Nanobody edits against a Butyrivibrio response regulator

Target, a response regulator from unclassified Butyrivibrio: MRVLNIEDTPTKHRAIRDVLESCRVTDIDHEMYLDDGVARYKEALAAGNPYDLLITDMWYPPEKGMKEAECGDILVKLADKEHWDVPILVCSNQHYNYQNILGTLYFSENVDWEGQLRKYVEEIKKKK

Starting nanobody, numbered sequentially along the chain: QVQLQESGGGLVQAGGSLRLSCAASGTKVYIIYFGWYRQAPGKEREFVAAIMRSGYAAYADSVKGRFTISRDNAKNTVYLQMNSLKPEDTAVYYCAVEVYDLSSGSLDIYWGQGTQVTVSS

All structures and effects on binding here are computed predictions, and none has been measured.

1. The edit I32V shortens a side chain in the binder's CDR1, where Ile32 only grazes target Ile74 and Leu78. Predicted effect on affinity: detrimental. The mutant cannot be placed reliably on the target, so there are no new contacts to read. Isoleucine may provide just enough reach to meet these two hydrophobic helix residues, although such light contact is a thin explanation. The parent sequence, meaning the best design so far, keeps Ile32.

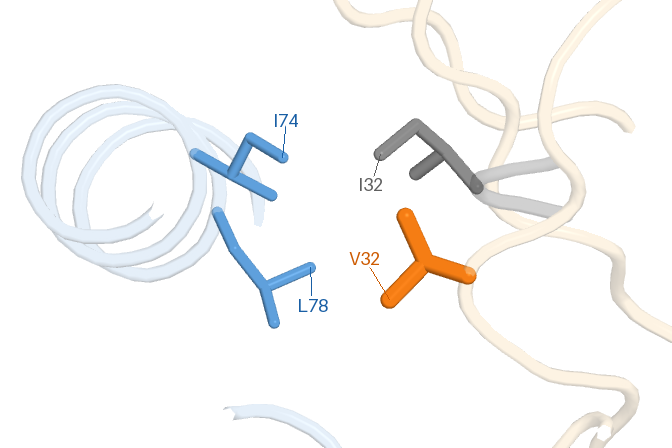
I32V is shown beside target Ile74 and Leu78, with the old side chain in gray, the new one in orange and the target's residues in blue. Each close-up shows one of several predicted models, with close polar atoms joined by dashes; the text counts only contacts that most of the models share.

2. Y33W enlarges the next CDR1 residue, Tyr33, which has no consistent contact with the target. Judged against the parent sequence, Y33W confers improved predicted binding. Trp33 just reaches target Glu82. The larger ring may cover a little more of the target surface, but this marginal contact does not fully account for the gain. Y33W is carried forward.

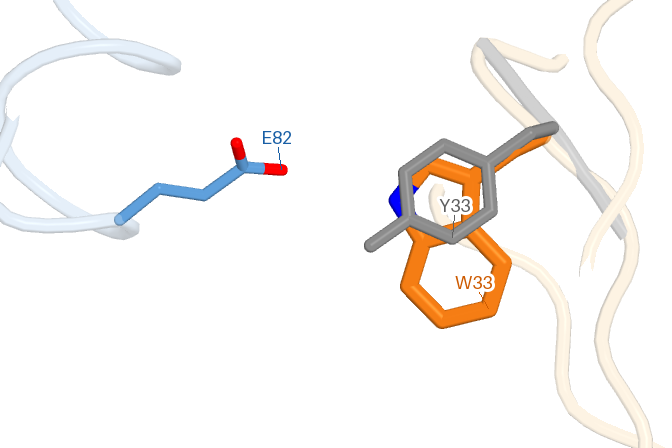
Y33W is shown near target Glu82, with the old binder superimposed on the new pose.

3. Y56F removes the hydroxyl from Tyr56 in CDR2, which lies against Ala39, Lys42 and Glu43 on a target helix. The model suggests that Y56F leaves recognition of the target about the same. Phe56 still rests on Lys42 and Glu43 but no longer on Ala39, and binder Ser54 gains a hydrogen bond to target Asp35. The ring appears to do most of the work here, with little need for the hydroxyl. The parent sequence keeps Tyr56.

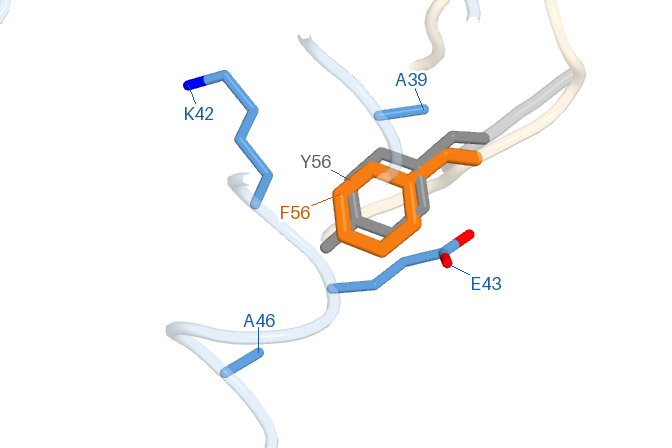
Y56F is shown with target Ala39, Lys42, Glu43 and Ala46.

4. M52Y replaces the flexible Met52 of CDR2, which sits against target Val38 and Ala39. By the model's reckoning, the mutant is a far stronger binder than the parent sequence. Tyr52 presses against Val38 and Lys42 and forms hydrogen bonds with target Lys42 and Glu82. Tyrosine probably suits this site because its ring preserves nonpolar contact while its hydroxyl, able both to donate and to accept a hydrogen bond, engages two oppositely charged residues. M52Y joins the parent sequence.

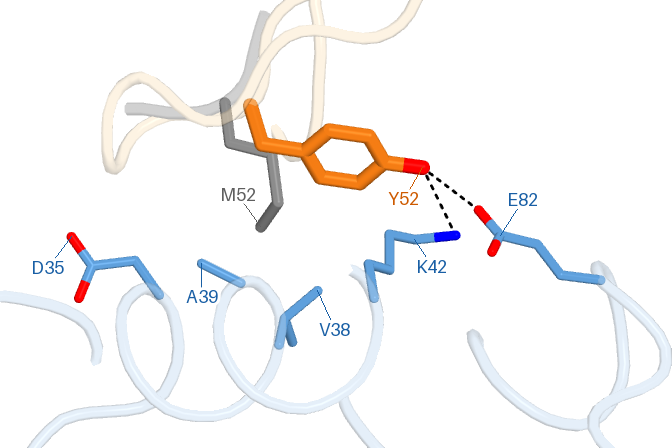
M52Y is shown with target Asp35, Val38, Ala39, Lys42 and Glu82.

5. W33R puts a positive charge in place of binder Trp33, which brushes target Glu82. The predicted verdict is neutral. Arg33 forms a salt bridge with Glu82, and binder Tyr52 now also leans on that glutamate. The new ion pair may only offset the loss of the ring and the cost of drawing charged groups out of water. The parent sequence keeps Trp33.

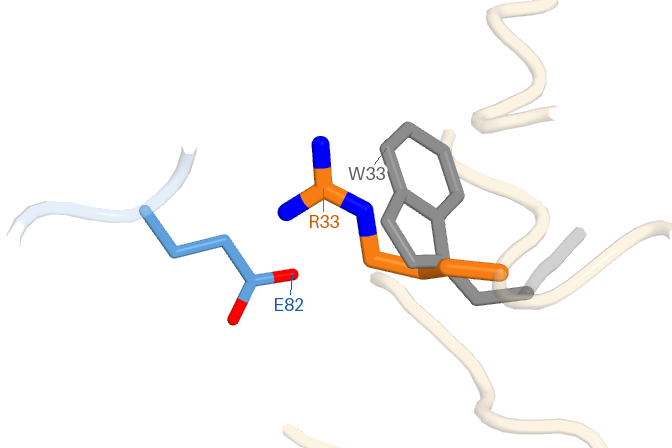
W33R is shown next to target Glu82.

6. L107Y introduces an aromatic ring in CDR3, where Leu107 nestles against target Lys77, Leu78 and Lys81 and makes a backbone hydrogen bond to Lys81. Expected effect on affinity: strongly detrimental. The model finds no dependable binding arrangement for this mutant. Leucine likely fits closely between Leu78 and the nonpolar stems of the lysines, leaving too little room for a longer, rigid tyrosine. Leu107 stays.

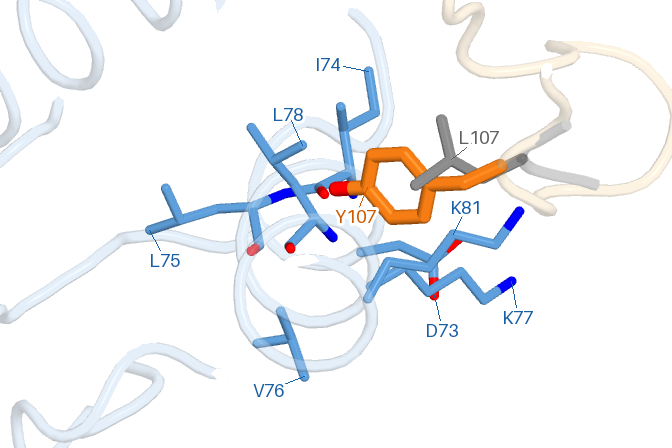
L107Y is overlaid on the earlier design's pose, beside a target stretch that includes Ile74, Lys77, Leu78 and Lys81.

7. D108W exchanges a small acidic CDR3 residue for a bulky aromatic one, at a position where Asp108 has only glancing contact with target Lys81. Compared with the parent sequence, the edit confers diminished binding in the model. Trp108 makes no more of that contact than aspartate does, and neighboring binder Leu107 loses its backbone hydrogen bond to Lys81. The added bulk seems to disturb the loop without adding useful contact of its own. The edit is dropped.

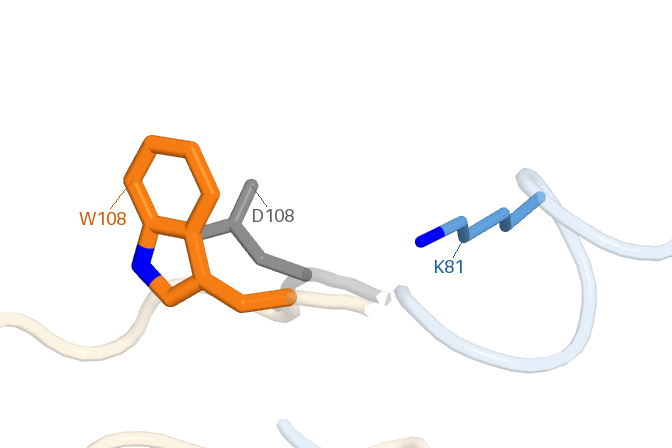
D108W is shown near target Lys81.

8. Y52F takes the hydroxyl off binder Tyr52, which lies against target Val38 and Lys42 and hydrogen-bonds to Lys42 and Glu82. The model suggests that Y52F greatly hinders recognition of the target. Phe52 retains the packing against Val38 and Lys42, but the hydrogen bonds are gone. Because the side chains differ only by the hydroxyl, this is good evidence that those bonds underlie much of the predicted gain from M52Y. The same substitution makes little difference at position 56, so the worth of a hydroxyl appears to depend on its partners. Tyr52 is retained.

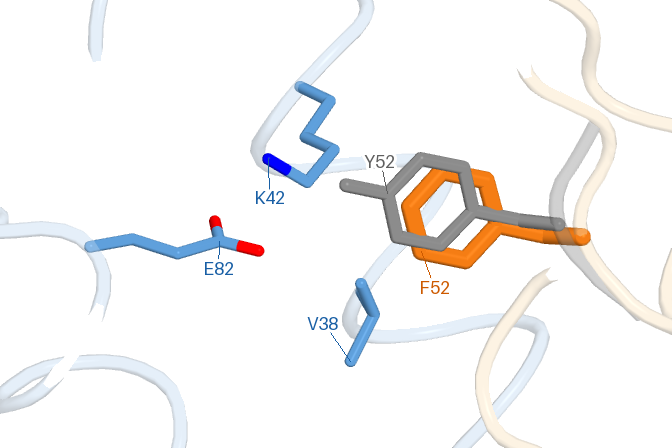
Y52F is shown with target Val38, Lys42 and Glu82.

9. Y56I substitutes a branched aliphatic side chain for binder Tyr56, whose ring spans target Ala39, Lys42 and Glu43. By the model's reckoning, this mutant is a weaker binder than the parent sequence. Ile56 meets Ala39 and Glu43 but misses Lys42. Packing is also lost between binder Ser54 and target Asp35, and between binder Leu107 and target Leu78. Tyrosine and phenylalanine both reach Lys42, which suggests that a flat ring along the lysine side chain matters more than hydrophobicity alone. The parent sequence is unchanged.

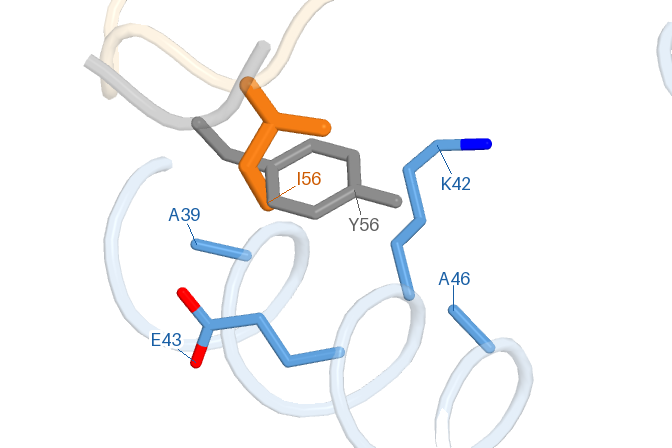
Y56I is shown with target Ala39, Lys42, Glu43 and Ala46.

10. This mutant combines two CDR1 edits, Y30L and W33R. In the parent sequence, Tyr30 rests on target loop residues Pro62 and Met66, while Trp33 skims target Glu82. The computed verdict on the pair is a gain. Leu30 keeps the contact with Pro62 but gives up Met66, and Arg33 touches Glu82 only lightly. New packing appears between binder Ile32 and target Ile74, binder Tyr52 and target Glu82, and binder Arg53 and target Asp35. A smaller residue at position 30 may let the loops settle closer. W33R alone is neutral in the same parent sequence, which points to Y30L or to the combination, but Y30L is not tested by itself. Both edits are carried forward.

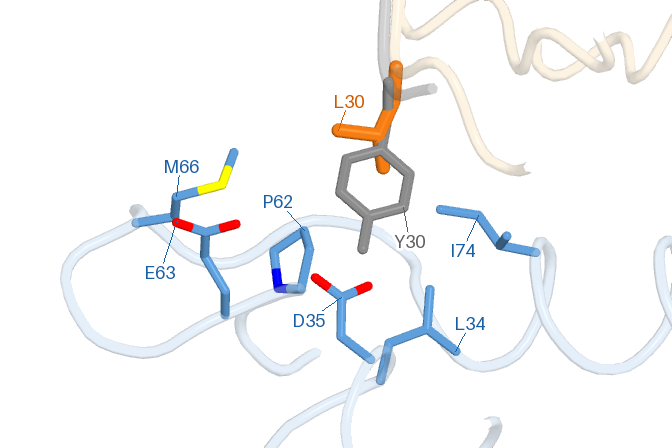
Y30L is shown with target Leu34, Asp35, Pro62, Glu63, Met66 and Ile74.

11. Y56I is now made in the updated parent sequence, where binder Tyr56 still lies across target Ala39, Lys42 and Glu43. Predicted effect on affinity: strongly detrimental. This time no trustworthy bound structure emerges. The result agrees with a preference for an aromatic ring at position 56, though the contacts do not explain why the penalty is larger in this background. Tyr56 stays.

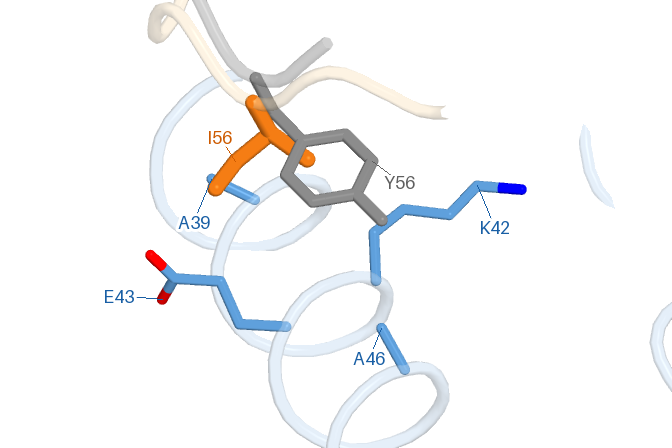
Y56I is shown in the updated binder, near target Ala39, Lys42, Glu43 and Ala46.

12. E98L removes a negative charge from CDR3. Binder Glu98 forms a salt bridge with target Lys81 in the starting design, and in the current parent sequence it sits close to the like-charged target Glu82. Judged against the parent sequence, E98L is expected to improve binding. Leu98 lies against Lys81, while binder Tyr52 loses its packing with target Val38. Leucine probably relieves the repulsion between the glutamates and offers a nonpolar surface to the lysine's hydrocarbon stem. E98L joins the parent sequence.

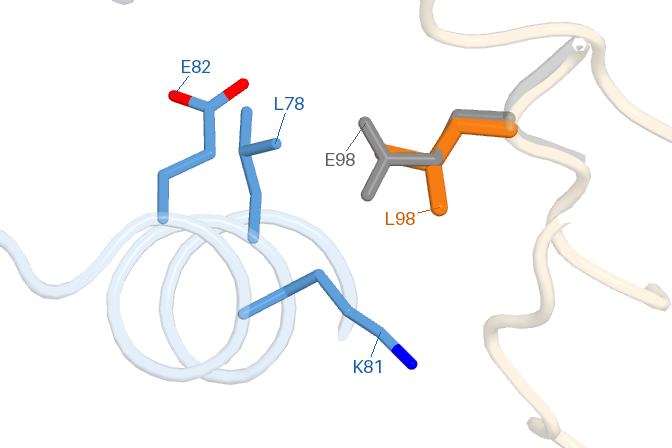
E98L is shown with target Leu78, Lys81 and Glu82.

13. Y100S puts a small polar residue in place of CDR3 Tyr100, which hydrogen-bonds to target Asp73 and rests against both Asp73 and Ile74. The model suggests that the edit severely hinders recognition of the target. The mutant's position on the target becomes uncertain. Serine also carries a hydroxyl, but it is likely too short to reach Asp73 from the same backbone position, and it has no ring to cover Ile74. The edit is dropped.

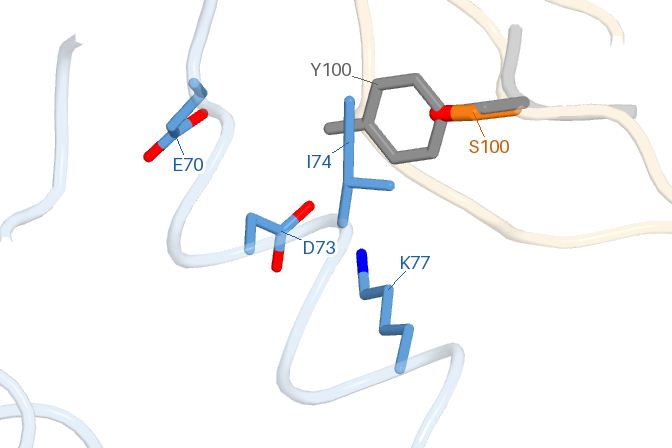
Y100S is overlaid on the earlier design's pose, with target Glu70, Asp73, Ile74 and Lys77.

14. R33G removes the side chain of binder Arg33, which in the current parent sequence forms a salt bridge with target Glu82. By the model's reckoning, the mutant binds more weakly than the parent sequence. Gly33 has no lasting contact with the target, although binder Tyr52 picks up packing against target Leu78. Loss of the salt bridge and a more flexible CDR1 may both contribute. Since tryptophan and arginine perform alike in mutant 5, reaching Glu82 may matter as much as charge. Arg33 is retained.

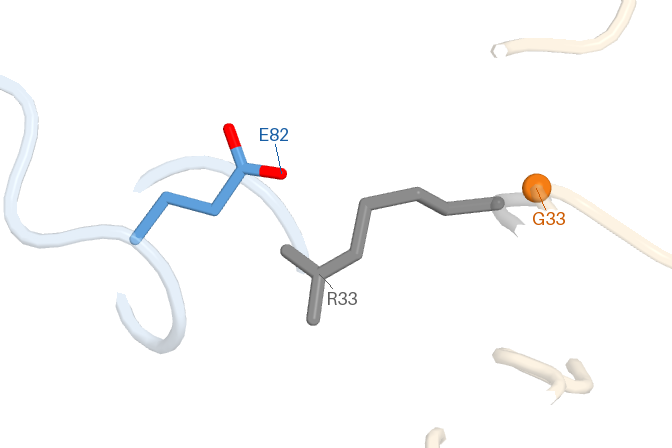
R33G is shown next to target Glu82.

15. Y100R places a long, positively charged side chain at binder Tyr100, whose contacts are still the hydrogen bond to target Asp73 and the packing against Asp73 and Ile74. The predicted verdict is a large loss. The model cannot settle on a credible complex. Arginine could in principle pair with Asp73, but it may cover Ile74 poorly and would bring positive charge near target Lys77. Together with Y100S, this suggests that a polar group without the ring is insufficient here. Tyr100 stays.

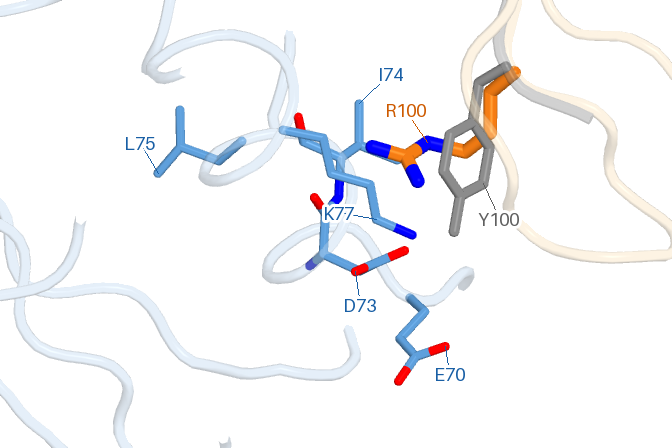
Y100R is overlaid on the earlier design's pose, with target Glu70, Asp73, Ile74, Leu75 and Lys77.

The best design overall carries Y30L, Y33R (by way of tryptophan), M52Y and E98L. It is predicted to bind far better than the starting nanobody, and its interface is modeled with confidence.

Final sequence: QVQLQESGGGLVQAGGSLRLSCAASGTKVLIIRFGWYRQAPGKEREFVAAIYRSGYAAYADSVKGRFTISRDNAKNTVYLQMNSLKPEDTAVYYCAVLVYDLSSGSLDIYWGQGTQVTVSS

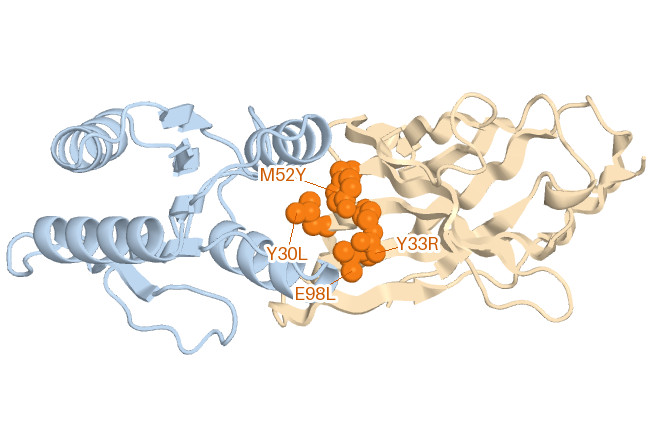
The final complex is shown with the target in pale blue, the binder in pale orange and the side chains that differ from the start as orange spheres.

Against this target, the predictions favor a binder that covers a largely helical surface using Tyr52, Tyr56, Tyr100 and Leu107. Position 52 needs tyrosine's hydroxyl to link target Lys42 and Glu82. Position 56 needs an aromatic ring over target Lys42 and Glu43, with the hydroxyl optional. Position 100 does best with tyrosine against target Asp73 and Ile74. Position 107 favors leucine against target Lys77 and Leu78, with its backbone bonded to Lys81.

Around that core, the predictions favor aliphatic side chains: binder Ile32 on target Ile74 and Leu78, Leu98 on target Lys81 and, at least alongside Arg33, Leu30 on target Pro62. Position 33 prefers a side chain long enough to reach target Glu82. The modeled interface also includes salt bridges from binder Arg53 to target Asp35 and Glu63, and a backbone hydrogen bond from binder Gly105 to target Lys77, though no edit tests either residue. In the binder, the predictions argue against shrinking position 32, glycine at 33, losing the hydroxyl at 52 or the rings at 56 and 100, a negative charge at 98 beside target Glu82, and bulky aromatics at 107 or 108.